# Reshaping a minibinder for citrate lyase acyl carrier protein

Our target is the citrate lyase acyl carrier protein from Bacteroidota.

Target sequence: MVIKQQAQAGTFESSDMLVLVEPVSEGTGRVIELHSPVMVQFGKSIKEEINNALDEYEIKDVRLICNDKGALSATISARVETAIRRALQIQDGVLPS

Starting minibinder sequence: SDRKLYKFVEKIFAKALKKAIKKEKKVTEKNLSNIFDKAQKEAEKELEKLGLLKSPKVRQILNDITEELFLIFRKALKESPKKFEKVTKVYLNV

Modelled complex:
Amino acid sequence: MVIKQQAQAGTFESSDMLVLVEPVSEGTGRVIELHSPVMVQFGKSIKEEINNALDEYEIKDVRLICNDKGALSATISARVETAIRRALQIQDGVLPS
Amino acid sequence: SDRKLYKFVEKIFAKALKKAIKKEKKVTEKNLSNIFDKAQKEAEKELEKLGLLKSPKVRQILNDITEELFLIFRKALKESPKKFEKVTKVYLNV
Repeated sequence: MVIKQQAQAGTFESSDMLVLVEPVSEGTGRVIELHSPVMVQFGKSIKEEINNALDEYEIKDVRLICNDKGALSATISARVETAIRRALQIQDGVLPS
Repeated sequence: SDRKLYKFVEKIFAKALKKAIKKEKKVTEKNLSNIFDKAQKEAEKELEKLGLLKSPKVRQILNDITEELFLIFRKALKESPKKFEKVTKVYLNV
């Protein structure tokens, strides 16, 4: 799938992650910038969660800027997916079932 | 500002969601969507009492909050009951 627009999800607040998604030229690959207070201990696992979300949507070319303020794993996964869905222009006005 | 309005609507939804969760004997992946539907309806009633539900901006904020929190709670529930409890404490502290 191809990123169509800039999008974001989350906030800069404590226990949250701000995720910014930007389109890039075909062939650029995944450009992931992660800023986290727990980078040394958890940076690898956070990047794995981000890549898993990108794999689920089959995204080859994207720029992600992630600013973590100590988010829970479920929060990280959810914010990344929400930002990806918004950038793909997947709009669901109905609660997921 | 939009930030203050977002926080206000989020607090109303969080109270409604806490109530809806407490009414369930057990929260499961199967009933989580219905729990969130009930919480959104309750939040709409509160916002209507305040005269705010007429605003398209308020309706959009409520929809965004509901969808964003549903995904967090669903992912936590899939991980474990302990993780679900943890997100409840973080997001429903009202």

Every structure and every shift in binding here comes from prediction, not measurement.

## 1. F36Y and K75M

Our model suggests that F36Y with K75M greatly hinders recognition of the target. In the starting binder, F36 on helix 2 only grazes target L95. Binder K75, on helix 3, does much more: it lies against target A74, S77 and A78, hydrogen-bonds to S77 and forms a salt bridge with E81.

Methionine keeps a long, flexible chain but gives up the charged tip, while tyrosine adds a hydroxyl to the ring at 36. The mutant cannot be placed reliably on the target. We might suspect the lost lysine, though we cannot separate the two substitutions. The starting design remains our incumbent, the best design so far.

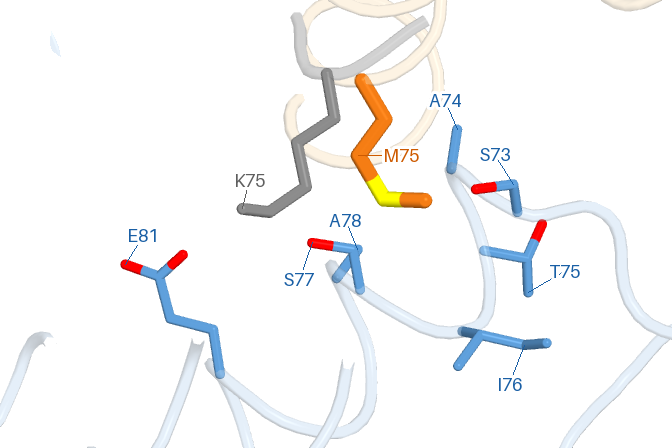
K75M, overlaid on the earlier pose near target A74, S77, A78 and E81, with the old side chain gray, the new one orange and target residues blue. Here and below, any dashes link polar atoms that lie close in one sampled model; a bond that most other predictions lack is treated as absent in the text.

## 2. E79M

Now E79M on the binder: predicted binding is far up on the incumbent. The glutamate, on helix 3, hardly reaches target S73 and A74, whereas methionine settles against both. Elsewhere, binder K83 gains a hydrogen bond to target S73, and binder V90 meets target L72.

Why might that help? Serine and alanine offer a glutamate no opposite charge, so an uncharged side chain can probably cover them at a lower cost in shed water. We carry E79M forward.

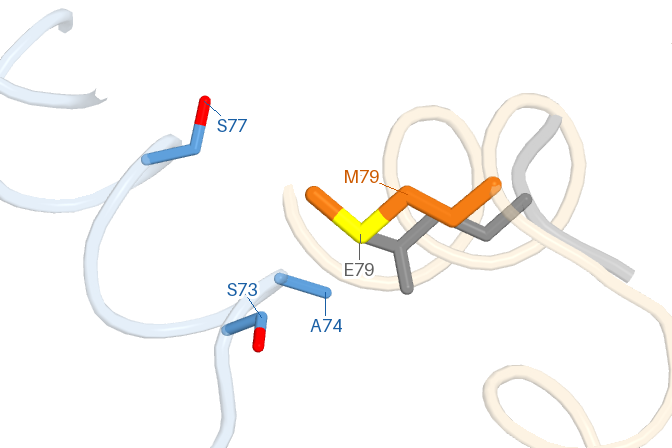
E79M beside target S73, A74 and S77.

## 3. I72T and K75L

All told, the I72T and K75L mutant is predicted to bind the target far more weakly. Both positions are on binder helix 3, where I72 rests against target A74, T75 and A78, next to the patch that binder K75 covers. Threonine is smaller and more polar than isoleucine, and leucine cannot reproduce the lysine's bonds to target S77 and E81. Either loss could matter, and we get no trustworthy arrangement to inspect. The incumbent stays.

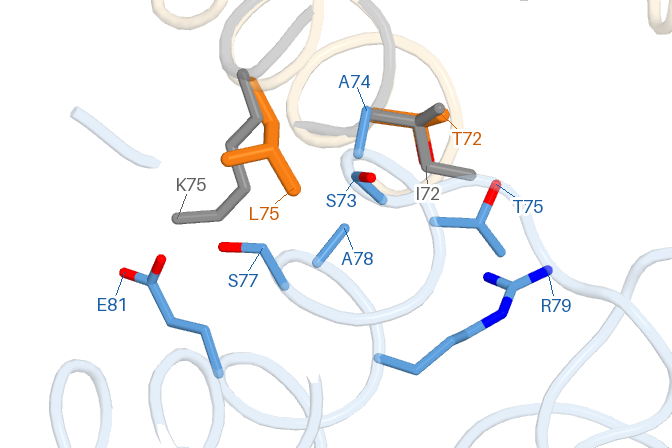
K75L and I72T, overlaid on the earlier pose near target A74, T75, S77, A78 and E81.

## 4. F70Q and K75P

Computed binding by the F70Q and K75P mutant trails the incumbent's by a wide margin. Binder F70, on helix 3, lays its ring against L95 and P96 in the target's tail, a nonpolar surface that glutamine should suit less well. Proline removes the charge at binder position 75 and may also kink the helix, since it has no backbone hydrogen to donate. These remain inferences, as the model finds no convincing way to dock this mutant. We keep neither substitution.

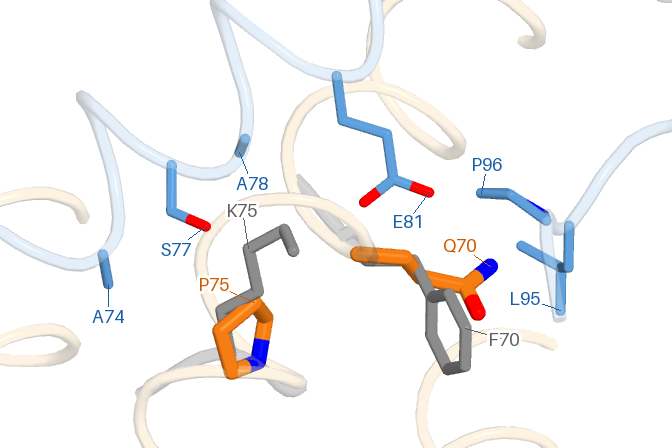
K75P and F70Q, overlaid on the earlier pose near target S77, E81, L95 and P96.

## 5. K75M and K86F

Introducing K75M and K86F into the binder sharply decreases its predicted affinity. Binder K86, on helix 4, only brushes target L72, and you could imagine a phenylalanine pairing well with that leucine. But the complex is too uncertain to tell us whether it does. Notice that every mutant so far lacking binder K75 has fared badly, although always with a second substitution. The incumbent holds.

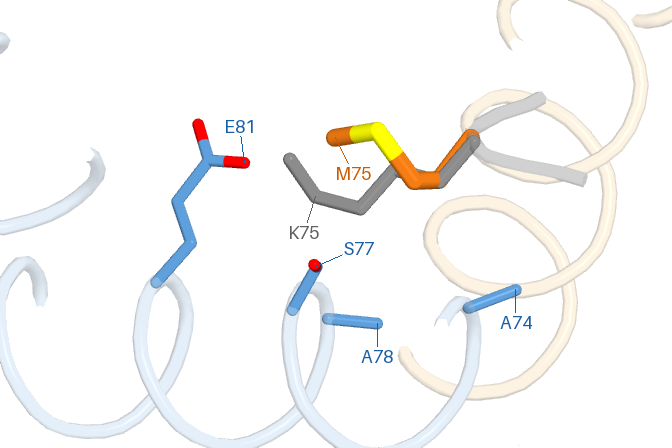
K75M with target A74, S77, A78 and E81.

## 6. S33K

The model suggests that S33K hinders recognition of the target. Serine 33, on binder helix 2, scarcely meets target L95, and the longer lysine lies against it. So we gain a contact and still lose ground. Perhaps a bulkier, charged residue is awkward beside that leucine, but the contacts alone do not explain the result. We keep the serine.

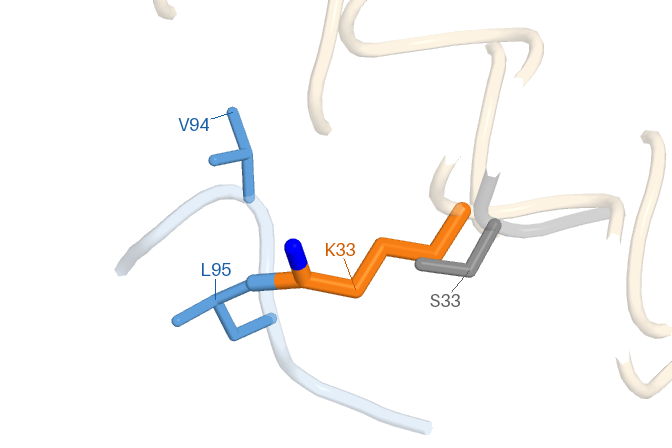
S33K beside target V94 and L95.

## 7. L71Y and M79T

Next, L71Y and M79T on the binder: modelled binding is far down against the incumbent. On helix 3, L71 fits among target A78, E81 and P96, and binder M79 covers target S73 and A74. A rigid tyrosine ring may crowd the first site, and a short threonine may fall short of the second. With no dependable structure for the mutant, we cannot divide the blame. Both substitutions are dropped.

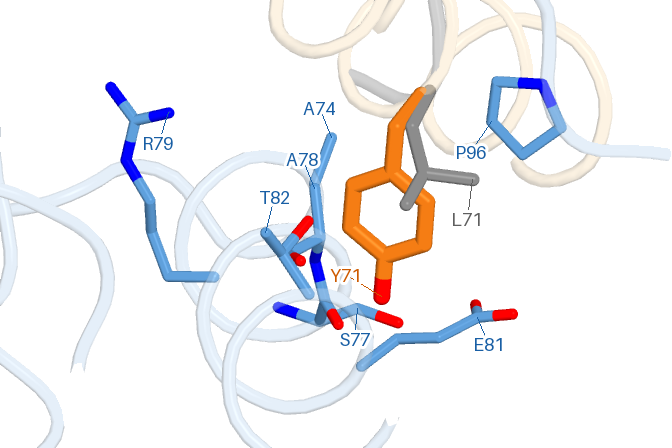
L71Y, overlaid on the earlier pose near target A78, E81, T82 and P96.

## 8. S33Y and V87M

Overall, the S33Y and V87M mutant is expected to bind much more weakly. Both original residues sit at the fringe: binder S33 skims target L95, and binder V87, on helix 4, skims target L72 and A74. Both replacements are larger, and the binder no longer takes up a clear position. One reading is that a light contact need not mean spare room, but we have no direct evidence of crowding. The incumbent still carries only E79M.

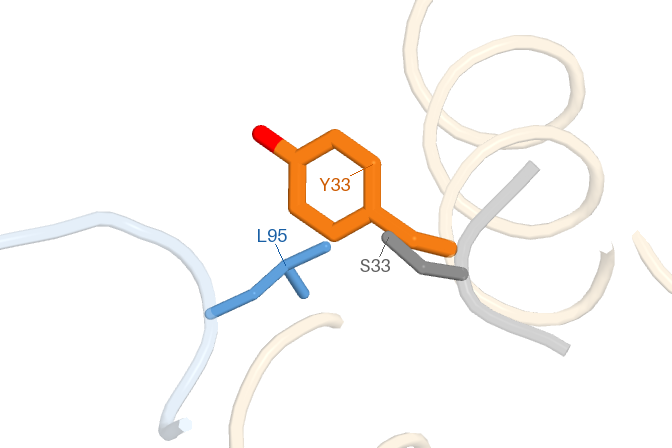
S33Y with target L95.

## 9. L71M and K83M

Predicted binding by the L71M and K83M mutant surpasses that of the incumbent. At binder position 71, methionine keeps leucine's partners, target A78, E81 and P96. At 83, on helix 4, we trade a hydrogen bond to target S73 for nonpolar contact with target L72 and A74.

Farther away, binder F36 and T66 now press against target L95 and V94 respectively, and binder E67 forms a salt bridge with target R86, while binder V90 leaves target L72. Better coverage of nonpolar surface is a plausible explanation, but the credit belongs to the pair. Both join E79M in the incumbent.

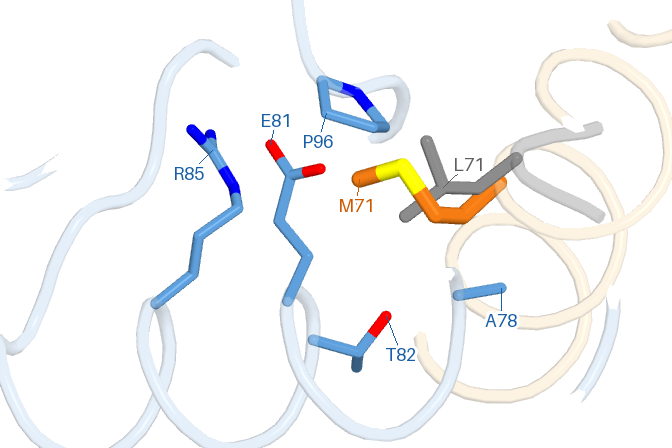
L71M among target A78, E81, T82, R85 and P96.

## 10. F70V and K75R

Putting F70V and K75R into the binder greatly lowers its computed affinity. Arginine looks conservative: it keeps the contacts with target A74, S77 and A78 and the salt bridge to E81, and even adds one to target E56. However, the hydrogen bond to S77 is gone.

Meanwhile, the smaller valine holds target P96 but loses L95, and binder F36, T66 and M71 all lose their contacts with the target's tail. That loosening, the missing hydrogen bond, or both may be responsible. An extra salt bridge evidently guarantees nothing, and the incumbent stays.

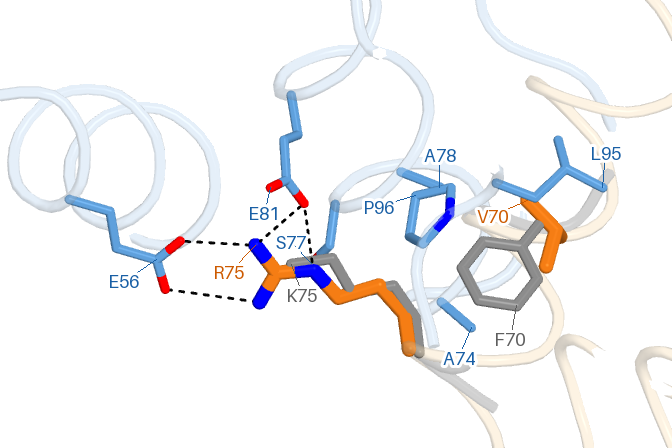
K75R and F70V with target E56, S77, E81, L95 and P96.

## 11. F36L and R74E

Our model suggests that F36L with R74E impairs recognition of the target. In the incumbent, F36 leans on target L95, and binder R74, on helix 3, hydrogen-bonds to the backbone of target P96 and S97. Neither replacement keeps a lasting contact, and the binder sits differently. Leucine has less reach than phenylalanine, and glutamate cannot donate hydrogen bonds as arginine does, so together they probably release the tail. We take neither forward.

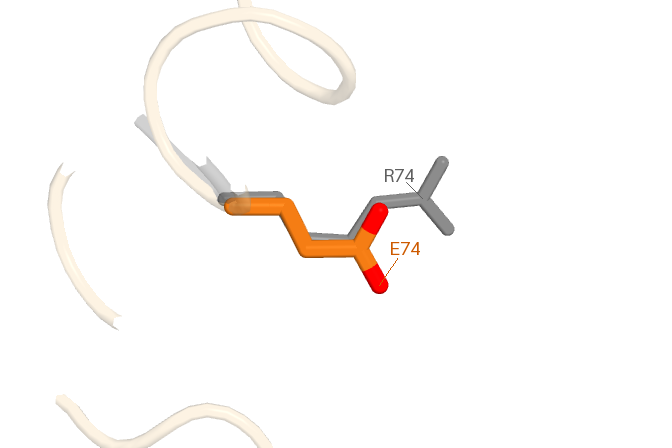
R74E, with the old binder overlaid on the new pose and no target residue near enough to draw.

## 12. E10D and Y91H

E10D and Y91H on the binder: predicted binding is up on the incumbent. Position 10, on helix 1, has no persistent contact with the target before or after. On helix 4, histidine 91 preserves the tyrosine's hydrogen bond to target T75 and also nestles against that residue.

Binder D64 gains a backbone hydrogen bond with target R86, binder V90 meets target S15, and binder K75 shifts some of its packing from target A74 to E81. The smaller ring may allow a closer fit, though we cannot exclude a contribution from E10D. Both enter the incumbent.

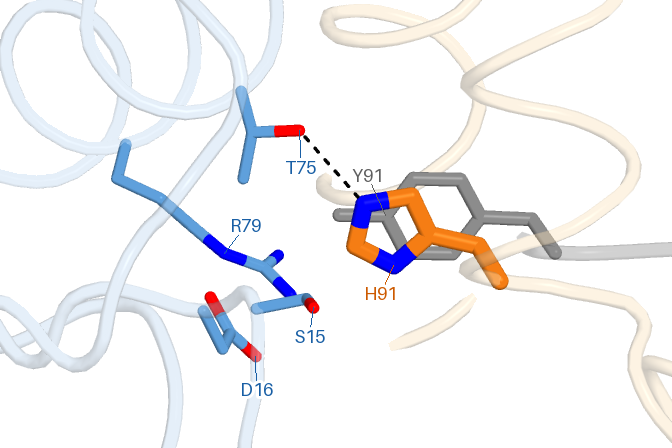
Y91H near target S15, D16, T75 and R79.

## 13. D64F

All told, the D64F mutant binds more weakly in the model. On binder helix 3, the backbone hydrogen bond with target R86 gives way to a ring lying against target R86, G93 and L95. Binder Y6, K57 and K75 pick up target L95, P96 and A74 respectively, but binder F36 loses L95, and binder N63 and T66 lose target V94.

The ring seems to rearrange how the tail is held, and it also removes a negative charge near the target's arginine. We keep the aspartate.

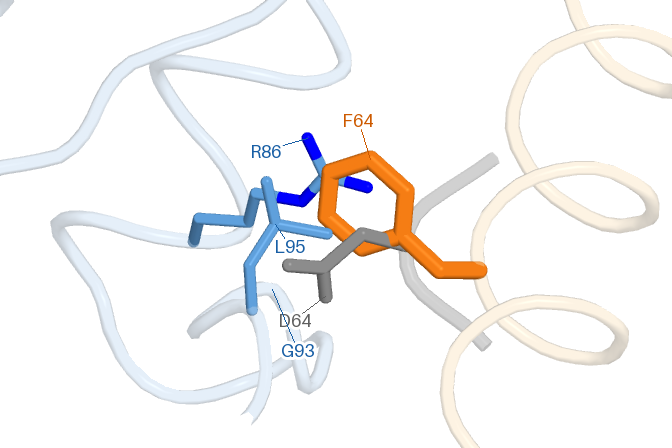
D64F beside target R86, G93 and L95.

## 14. E68W

Modelled binding by the E68W mutant falls far behind that of the incumbent. Binder E68, on helix 3, forms salt bridges with target R79 and R86 and also lies along R86. Tryptophan offers these arginines no countercharge and needs much more space, and no credible complex emerges. This single substitution tells us that the position matters, though lost charge and added bulk could both contribute. E68 stays.

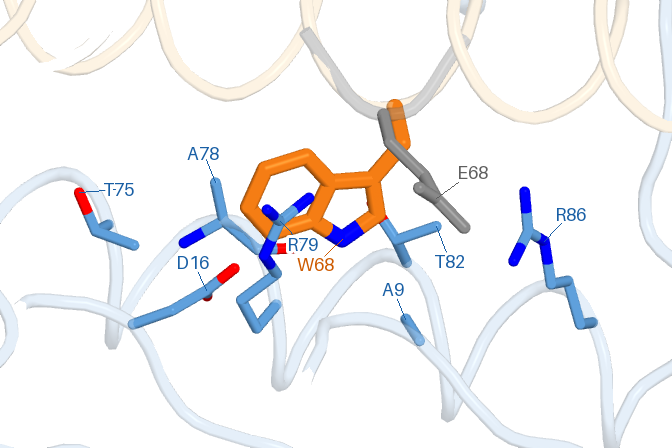
E68W, overlaid on the earlier pose near target R79, T82 and R86.

## 15. K82E

Introducing K82E into the binder leaves its predicted affinity essentially unchanged. Neither lysine nor glutamate at this helix 4 position engages the target consistently, which probably explains why reversing the charge matters so little. The backbone hydrogen bond between binder D64 and target R86 disappears too, hinting that this bond alone is not decisive. With no clear gain, we keep the incumbent.

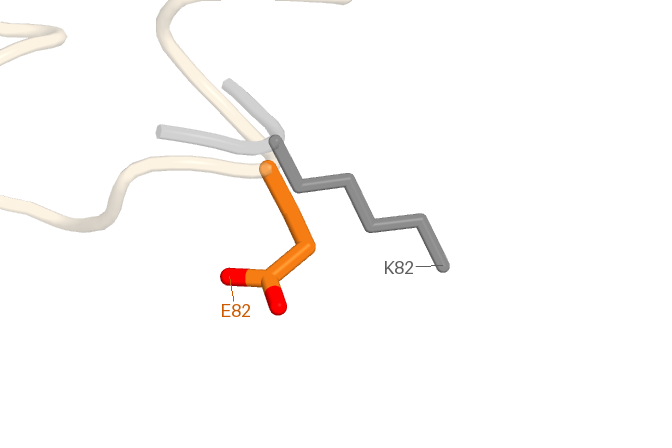
K82E, with no target residue close enough to show.

## 16. K75A

Our model suggests that K75A severely hinders recognition of the target. Alanine touches only target A74, giving up the hydrogen bond to S77, the salt bridge to E81 and the packing along that target helix. The losses spread: binder F36, D64 and R74 lose contacts with target L95, R86 and P96 respectively. Here the lysine is changed alone, so we have direct support for reading it as an anchor. The incumbent stands.

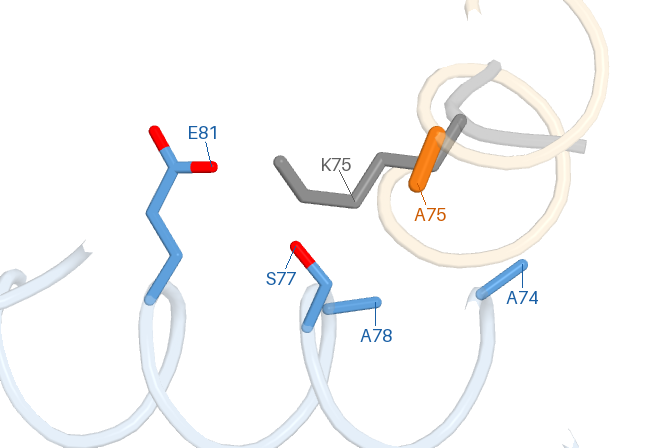
K75A with target A74, S77, A78 and E81.

## What this target wants from a binder

Our best design is mutant 12, carrying E10D, L71M, E79M, K83M and Y91H. It is predicted to bind far better than the start, with a confidently modelled interface.

Final sequence: SDRKLYKFVDKIFAKALKKAIKKEKKVTEKNLSNIFDKAQKEAEKELEKLGLLKSPKVRQILNDITEELFMIFRKALKMSPKMFEKVTKVHLNV

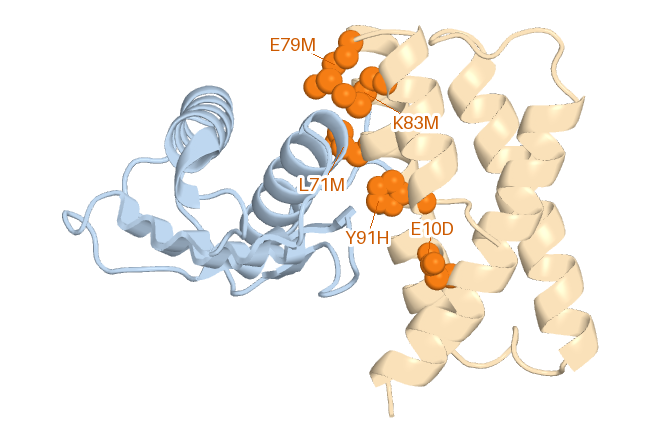
The whole final complex, with the target pale blue, the binder pale orange and side chains that differ from the start as orange spheres.

The predictions favor a binder helix 3 with matched charges: lysine at 75 for target S77 and E81, and glutamate at 68 for target R79 and R86. Between them, nonpolar M71 and I72 cover target A78. They also favor flexible, nonpolar side chains facing target L72 and A74. Methionine at binder position 79 helps on its own, while methionine at 83 is supported only together with L71M. Likewise, a compact hydrogen-bonding histidine at 91, facing target T75, is supported together with E10D.

The target's tail appears best held by aromatic binder residues at 36 and 70 and by arginine at 74, though that evidence comes from paired substitutions. What should we avoid? The predictions argue against replacing binder K75 or E68, against added bulk at binder positions 33 and 64, and against assuming that a new contact is worth the ones it displaces.